A strand glutamate, met by both a lysine and a phenylalanine of the binder, stood out at this site on an N-acetyltransferase domain-containing protein. All structures and shifts in binding described here were computed, and none was observed in an experiment.

Target: MQIRHADLDSPAFAALLGEHRAAMQATAPAESQHALDLDGLRHPDVRVWTLHDGDALLGCGALQRLDGAHAEIKSMRTARAHLRKGVARTMLEHLLAEARASGYRCVSLETGSMAYFEAARRLYAAFGFTECAPFGRYTADPNSIFMTLELQGAHAHAADR

Starting minibinder, 81 residues: DEEFDFFSEEEFNELQEEVDFEEFLEAMEEEDGEEEIRAILEELSPRQRRKMLRALLYFDFKFGFIDFEYIAFVLEFVREQ

This is the structural model for those sequences.
């Protein structure tokens, strides 16, 4: 399996997002459909990676700069495949390595509070994430749990780790 | 955040009176969960099926761990009416 910078214009990535857009078109008024702007992944503060096995796209994940010391993990998705296990873990390992290499001091994320998302919360906890207050522009949401990870050593920058 | 104003907590609560959303999500993780999901959807009105799809999209957009192939499955069901 290989991590790559995402090609947001590739047919494989477009297919991954196209099913989501088709579902929104079937259920949302036309005026509201612009509110599902996944083009936020093209924002200069957002860096996106994809996980591949040969030509197969297995999943994606993104790192968004919140400020010079703080980043948010976003857009963790797994394509349906026999290799579902380990995709999220592999992507998370990569995103944290990129955050350290970029000099961020901490990384935060939003996940679901429902029992269904317990596996995700346990994955994040296994990497050292702990629950925190809403960060950035987020406010409290009964469906959300916010988690954060202090990257070891304020002096530890970059990939020498 | 504003991009989901069409999906409200009130709408989600109404859906939850008709179906246990967490049980729906848990069925999606089972190998033969498609049969359970279909049975749930068949008991829902067309309006409630669309609410279910909107809920799936909302939580997938926020958290990213919902299997998007099941979103496509539900979409086909909504379109078949």
């Amino acid at each position: 399996m290989q991590i790559r910078h995402a090609d947001l214009d590739s047919p494989a990535f477009a297919a991954l997002l196209g099913e989501h857009r088709a579902a929104m078109q079937a259920t949302a008024p036309a005026e509201s459909q612009h509110a599902l702007d996944l083009d936020g992944l093209r924002h200069p503060d957002v860096r996106v990676w994809t996980l591949h096995d040969g030509d197969a796209l297995l999943g994606c994940g993104a790192l968004q700069r919140l400020d010079g010391a703080h980043a948010e993990i976003k857009s963790m998705r797994t394509a349906r495949a026999h290799l579902r296990k380990g995709v999220a873990r592999t992507m998370l390992e990569h995103l944290l390595a990129e955050a350290r290499a970029s000099g961020y001091r901490c990384v935060s994320l939003e996940t679901g509070s429902m029992a269904y998302f317990e596996a995700a919360r346990r994955l994040y906890a296994a990497f050292g994430f702990t629950e925190c207050a809403p960060f950035g522009r987020y406010t409290a949401d009964p469906n959300s749990i916010f988690m954060t990870l202090e990257l070891q050593g304020a002096h530890a920058h970059a990939a020498d780790r | 955040d504003e991009e989901f104003d069409f999906f409200s907590e009130e709408e989600f609560n109404e859906l939850q009176e008709e179906v246990d959303f967490e049980e729906f999500l848990e069925a999606m993780e089972e190998e033969d969960g498609e049969e359970e999901i279909r049975a749930i959807l068949e008991e829902l009105s067309p309006r409630q099926r669309r609410k279910m799809l909107r809920a799936l999209l909302y939580f997938d957009f926020k958290f990213g761990f919902i299997d998007f192939e099941y979103i496509a499955f539900v979409l086909e069901f909504v379109r078949e009416q």

The binder's fourth helix ran from target A23, M24 and T27 toward that glutamate, E110, and the following loop and fifth helix lay along target M76 to R80. Its second helix covered target M114 to Y116. Each mutant was compared with the reference, the best design up to that point, beginning with this one.

The first mutant combined F6W, E22K and F63Q, and computed binding went down sharply. Binder F6 had rested on target M24 and L36, E22 on M114 and A115, and F63 in a pocket lined by E110 to G112, F117, N143 and S144. A polar glutamine may have suited that pocket poorly, but the mutant could not be placed reliably, and no change was tested alone.

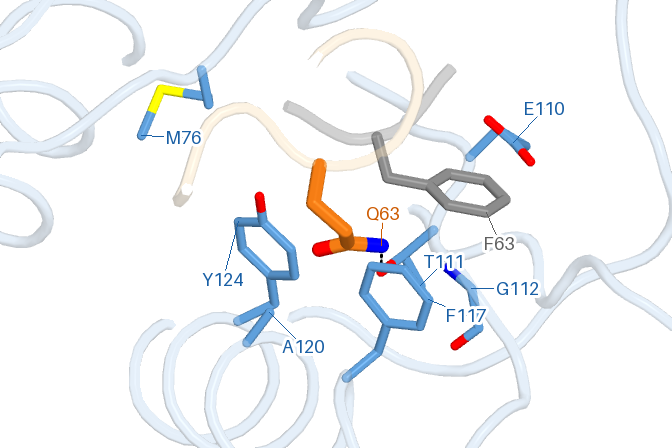
F63Q near target E110, T111 and F117, with the old side chain gray, the new one orange and target residues blue. These views use one predicted model apiece and draw its polar contacts as dashes; the text goes by what most predictions agree on, which may be fewer bonds.

L57I, F68Y and L75Y together left the modelled interaction about as strong as before. Binder I57 kept target A23 and M24 but lost H20, Y68 traded L16, T78 and A79 for E19, and Y75 reached further, to A26. Gains and losses may have cancelled, and the reference stayed.

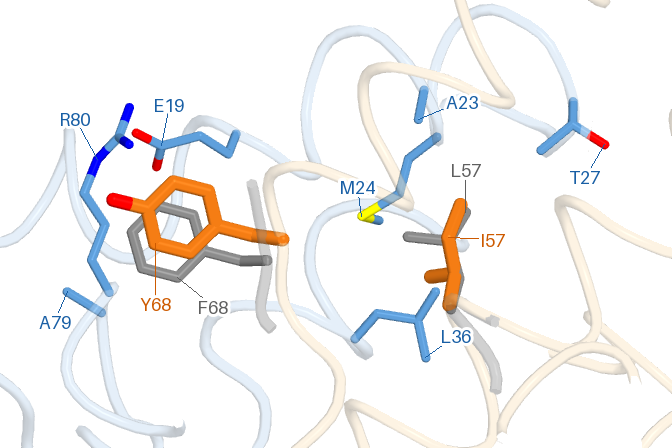
F68Y and L57I with target E19, A23 and M24.

A mutant with F65G, F68Q and Y70D came out behind in the prediction. In the binder's loop, F65 had lain among target M76, A88, A120 and Y124, while F68 covered L16, T78 and A79 and Y70 only grazed R80. Removing these rings took away much nonpolar surface, though without a dependable structure the cost could not be assigned.

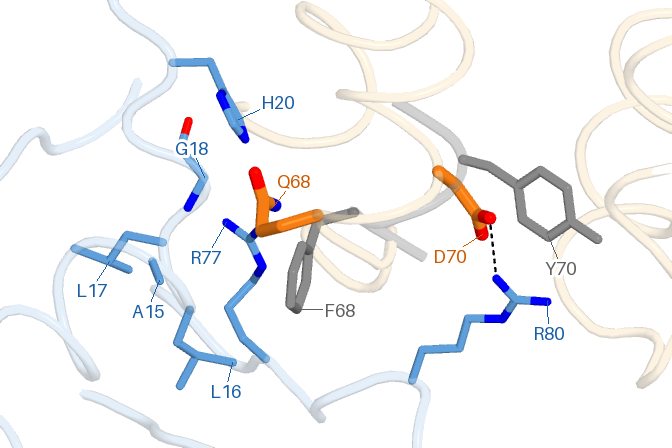
F68Q and Y70D with target L16, H20, R77 and R80.

The combination of E3V, L57S and K62R was computed to be unfavorable. Binder E3 had been peripheral, but L57 sat against target H20, A23 and M24, and K62 formed salt bridges with E110 and D141. Serine would cover less of that helix, and arginine, although still positive, has a broader tip than lysine. Either could have mattered, and the mutant's placement was uncertain.

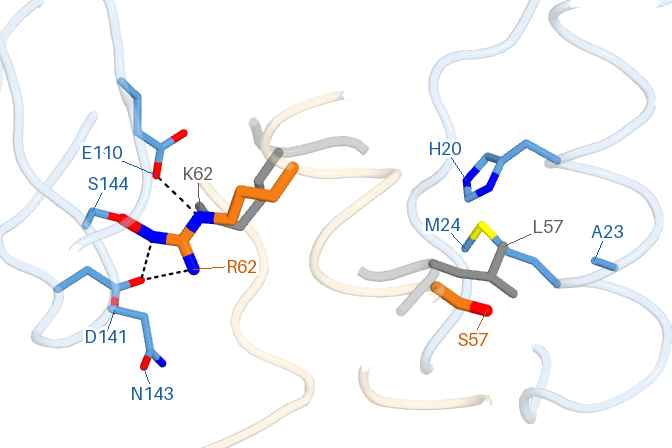
K62R and L57S with target E110, D141, H20, A23 and M24.

With F21R, L25Y and F68V, the modelled interaction got weaker. On the binder's second helix, F21 had leaned on target M114 and L25 on Y116. A charged arginine seemed a poor partner for methionine, but position 25 also grew, position 68 shrank, and no trustworthy structure was available to separate these effects.

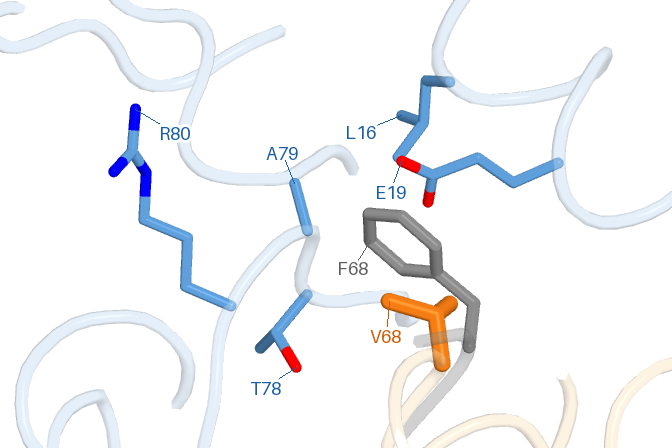
F68V with target L16, T78 and A79.

L57V, F63V and F65I put the next mutant far behind in the prediction. Each placed a smaller, beta-branched side chain at a packing site, respectively the target helix around A23, the pocket by T111 and F117, and the patch around M76. The new contacts were unclear, but keeping these positions hydrophobic was evidently not sufficient.

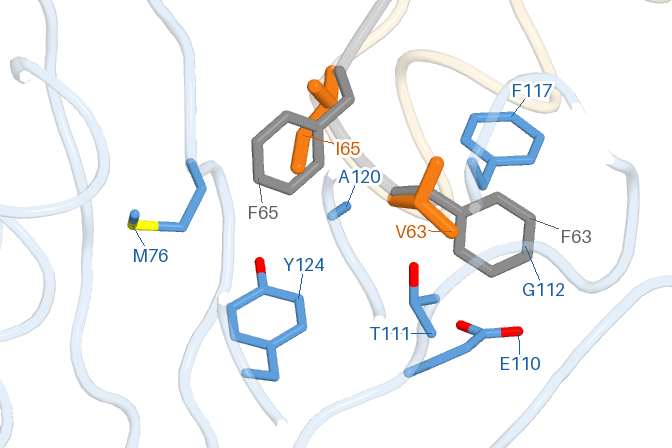
F63V and F65I with target M76, T111, F117 and Y124.

Computed binding held about level with E22W, L25M and D67E. Binder W22 spread over target M114, Y116 and F117, M25 stayed on Y116, and the longer E67 formed salt bridges with R80 and R84. Perhaps offsetting this, the hydrogen bond to the target A115 backbone disappeared and binder F21 came off M114. The starting design remained the reference.

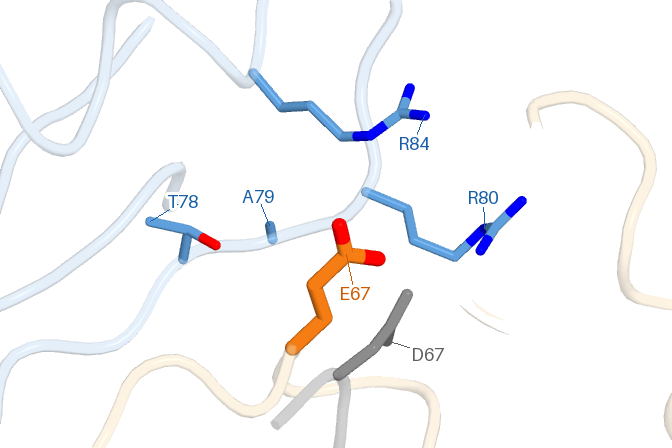
D67E with target R80 and R84.

F68Q alone was computed to be favorable and became the reference. The ring had pressed on target L16, T78 and A79, whereas glutamine only brushed them and the polar E19, H20 and R77. Binder I66 settled against target Y116 and F117, while E22 lost its hydrogen bond to A115. The benefit may have come from the adjusted loop, since the lighter contact at 68 did not explain it. The result also pointed to F65G or Y70D in the earlier mutant containing F68Q.

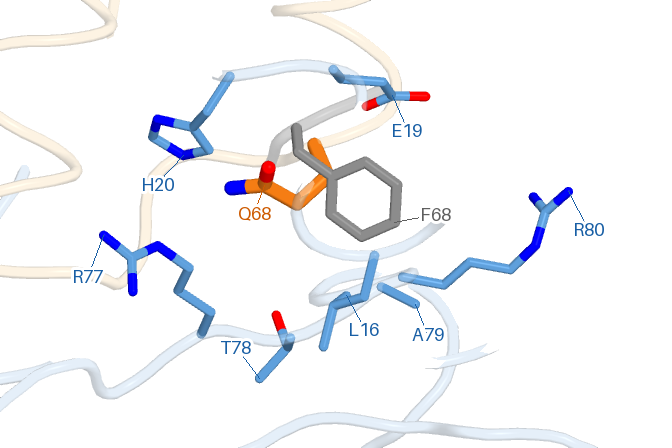
F68Q with target L16, E19, H20, R77, T78 and A79.

E9Q, E29L and Q68F were applied to that design, and computed binding went up. On the binder's first helix, E9 had sat close to the like charge of target D141, and the neutral Q9 hydrogen bonded to N143 instead. L29 offered a nonpolar partner to target Y116, F68 recovered its original packing, and binder D1 paired with target R137. Relief of charge repulsion was a plausible contributor, though not isolated. All three changes were carried forward.

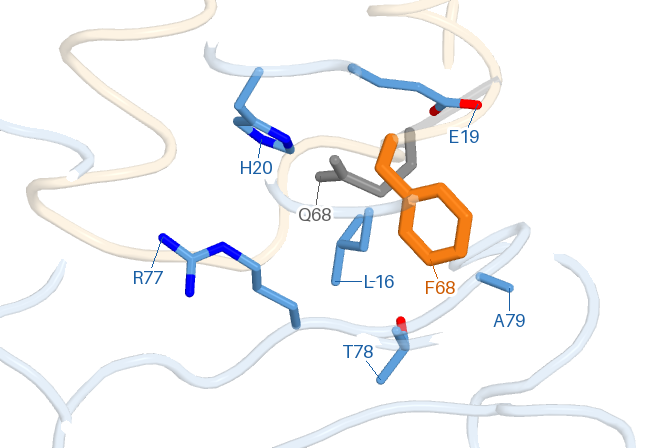
Q68F with target L16, T78 and A79.

F6S, K62N and L75M made the modelled interaction much weaker. Binder position 6 left target M24, S32 and A35 for P29, N62 could not keep the salt bridges to E110 and D141, and M75 lost hold of A22 and A23. The whole binder shifted, suggesting that some of the replaced side chains had helped to position it.

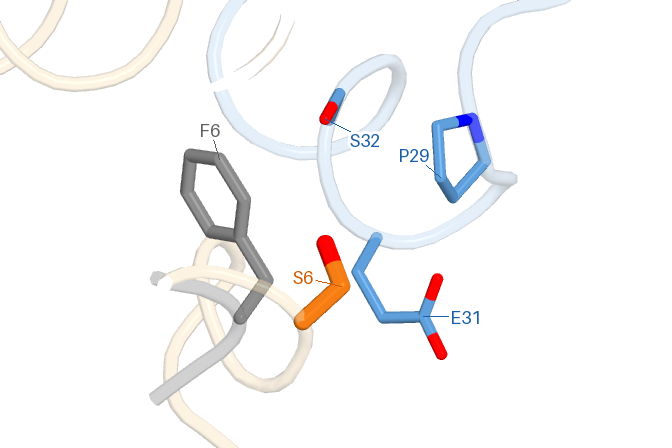
F6S with target P29, E31 and S32, the old binder superimposed on the new pose.

The single change E3D made no real difference to computed binding and was not kept. This residue, in the binder's opening loop, had skimmed target H34 and A35, and afterwards skimmed only A35. Shortening it preserved the charge and apparently disturbed little.

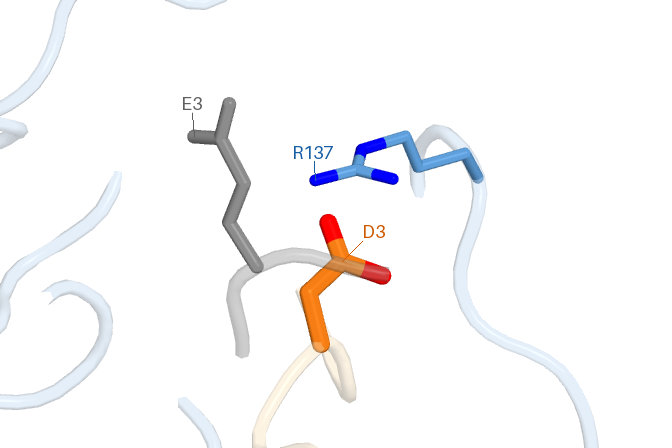
E3D with target R137, the old binder superimposed on the new pose.

The mutant carrying E22Q, F61L and D67P came out ahead in the prediction. Binder Q22 stayed on target M114, and L61 met H20 and L38 where phenylalanine had met L36. P67 gave up the packing against target R80, but nearby binder D60 gained a backbone hydrogen bond with R77, and both D60 and F68 now lay against that arginine. Proline may have steadied the loop, or leucine may have let the helix seat better. The three changes entered the reference together.

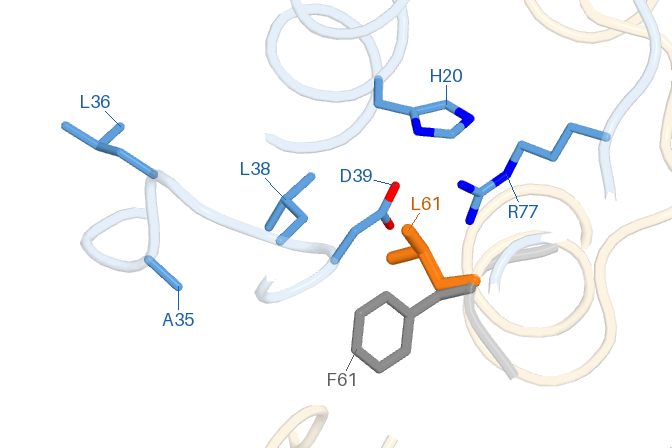
F61L with target H20, L36 and L38.

With Y70D alone, computed binding went down. The tyrosine, on the binder's fifth helix, had made no lasting target contact, and aspartate added a salt bridge to target R80. However, the main-chain hydrogen bond between binder F68 and target T78 was lost. The new charge pair may have pulled this segment out of register, or the tyrosine may have supported the binder's own fold.

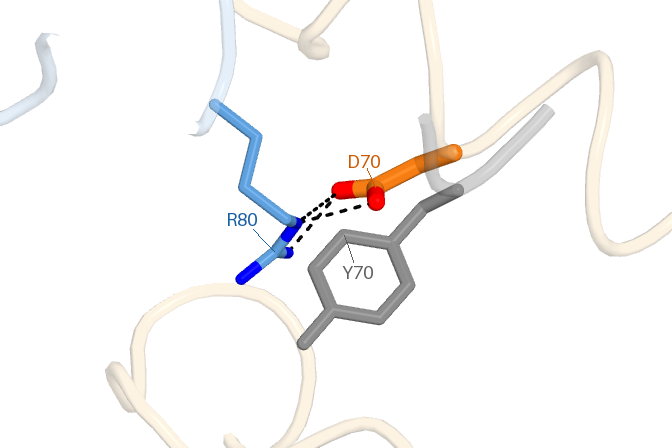
Y70D with target R80.

L57S, L61K and E69D were computed to be strongly unfavorable. The two binder leucines had covered target H20, A23, M24 and L38, and E69 had hydrogen bonded to the R80 backbone. No reliable structure emerged, but a small polar residue and a charge would be expected to match that largely nonpolar surface badly. Both mutants containing L57S had fallen behind, each with other changes present.

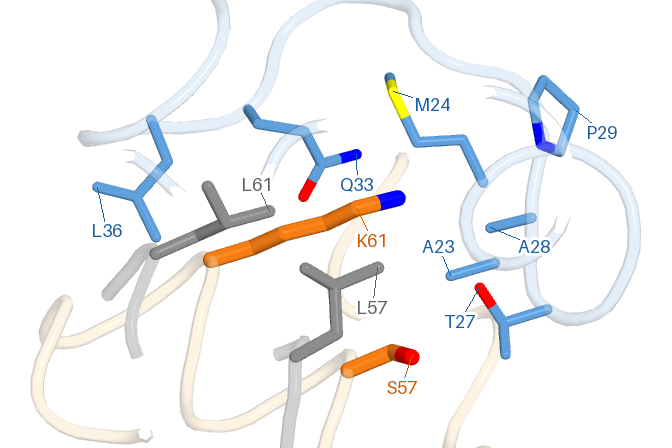
L61K and L57S with target A23, M24, T27 and L36.

K62S by itself sent computed binding steeply down. The binder lysine had lain along target E110 and paired with both E110 and D141, and serine has neither the reach nor the charge for that. Although the mutant's position was uncertain, this isolated change argued that the acidic pair needed a positive partner. The earlier mutants with asparagine and arginine were consistent with a preference for lysine specifically.

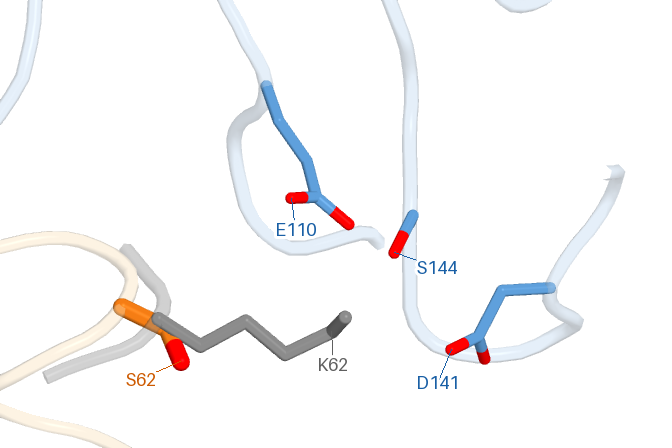
K62S with target E110, D141 and S144, the mutant superimposed on the earlier design's pose.

E2D, F63I and F65G came out about even with the reference in the prediction and were not adopted. Binder position 2 had no stable target contact either way. I63 retained target E110, T111 and F117, while G65 lost the ring's packing but kept its backbone hydrogen bonds to M76 and Y116. Binder I71 also gained contact with target H20. Neither ring was indispensable in this background, possibly because the backbone held the loop in place.

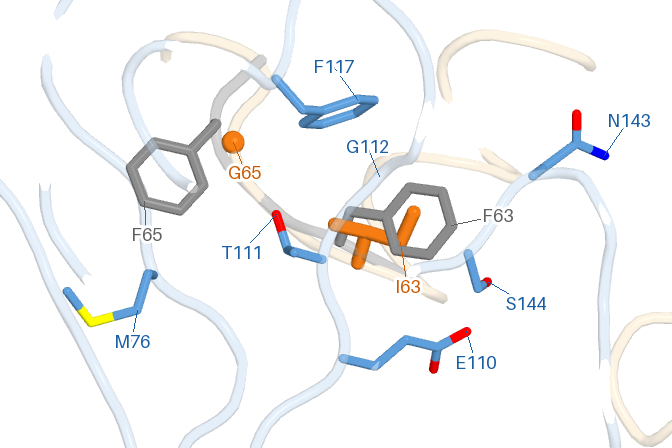
F63I and F65G with target M76, E110, T111 and F117.

After R50K the modelled interaction was essentially unchanged, and the reference stood. On the binder's fourth helix, arginine had only just reached target A26 and T27, whereas lysine rested on T27. Exchanging one long, positive side chain for another at the rim seemed to matter little.

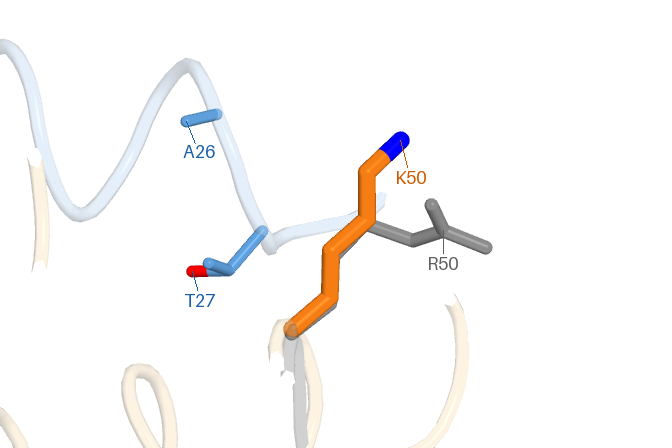
R50K with target A26 and T27.

With F21N, the modelled interaction got much weaker. The binder ring had lain against target M114, and asparagine found no steady partner. The fourth helix suffered too, as F59 lost target N143, D60 its backbone hydrogen bond with R77, and L61 its contact with L38. F21 therefore probably braced the binder as well as covering the methionine.

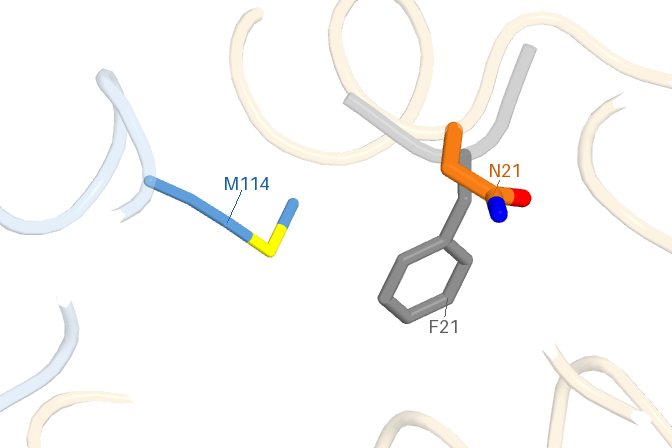
F21N with target M114.

The best design overall was the reference established by E22Q, F61L and D67P, which also carried E9Q and E29L, with phenylalanine restored at 68. It came out far ahead of the start in the prediction, and its interface was modelled with confidence.

Final design: DEEFDFFSQEEFNELQEEVDFQEFLEAMLEEDGEEEIRAILEELSPRQRRKMLRALLYFDLKFGFIPFEYIAFVLEFVREQ

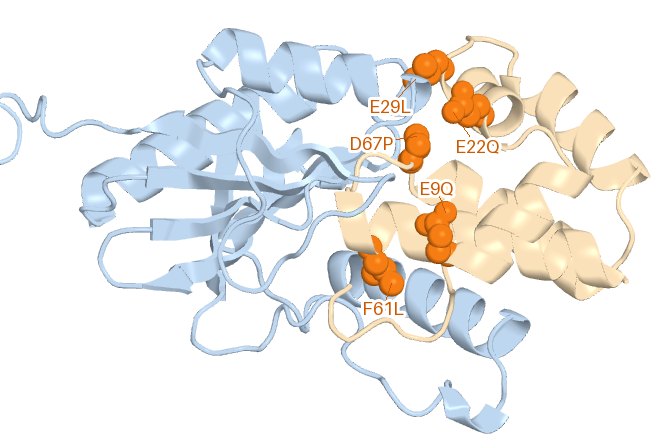
The whole final complex, with the target pale blue, the binder pale orange and side chains that differ from the start as orange spheres.

For this target, the predictions most clearly favored a binder lysine at 62, paired with target E110 and D141, and a large nonpolar residue such as phenylalanine at 21, against target M114. Grouped changes suggested leucine-sized hydrophobic residues at 57 and 61 for the surface around target H20, M24 and L38. They also supported a neutral amide at 9 near target D141 and leucine at 29 on target Y116, along with glutamine at 22 and proline at 67. Position 63 accepted phenylalanine or, in the improved background, isoleucine, and neither 65 nor 68 strictly required a ring. In that stretch, the predictions appeared to favor preserving backbone hydrogen bonds to target M76 and T78. They argued against short polar residues at 21, 62 and probably 57, and against aspartate at 70, even though it offered a salt bridge to target R80.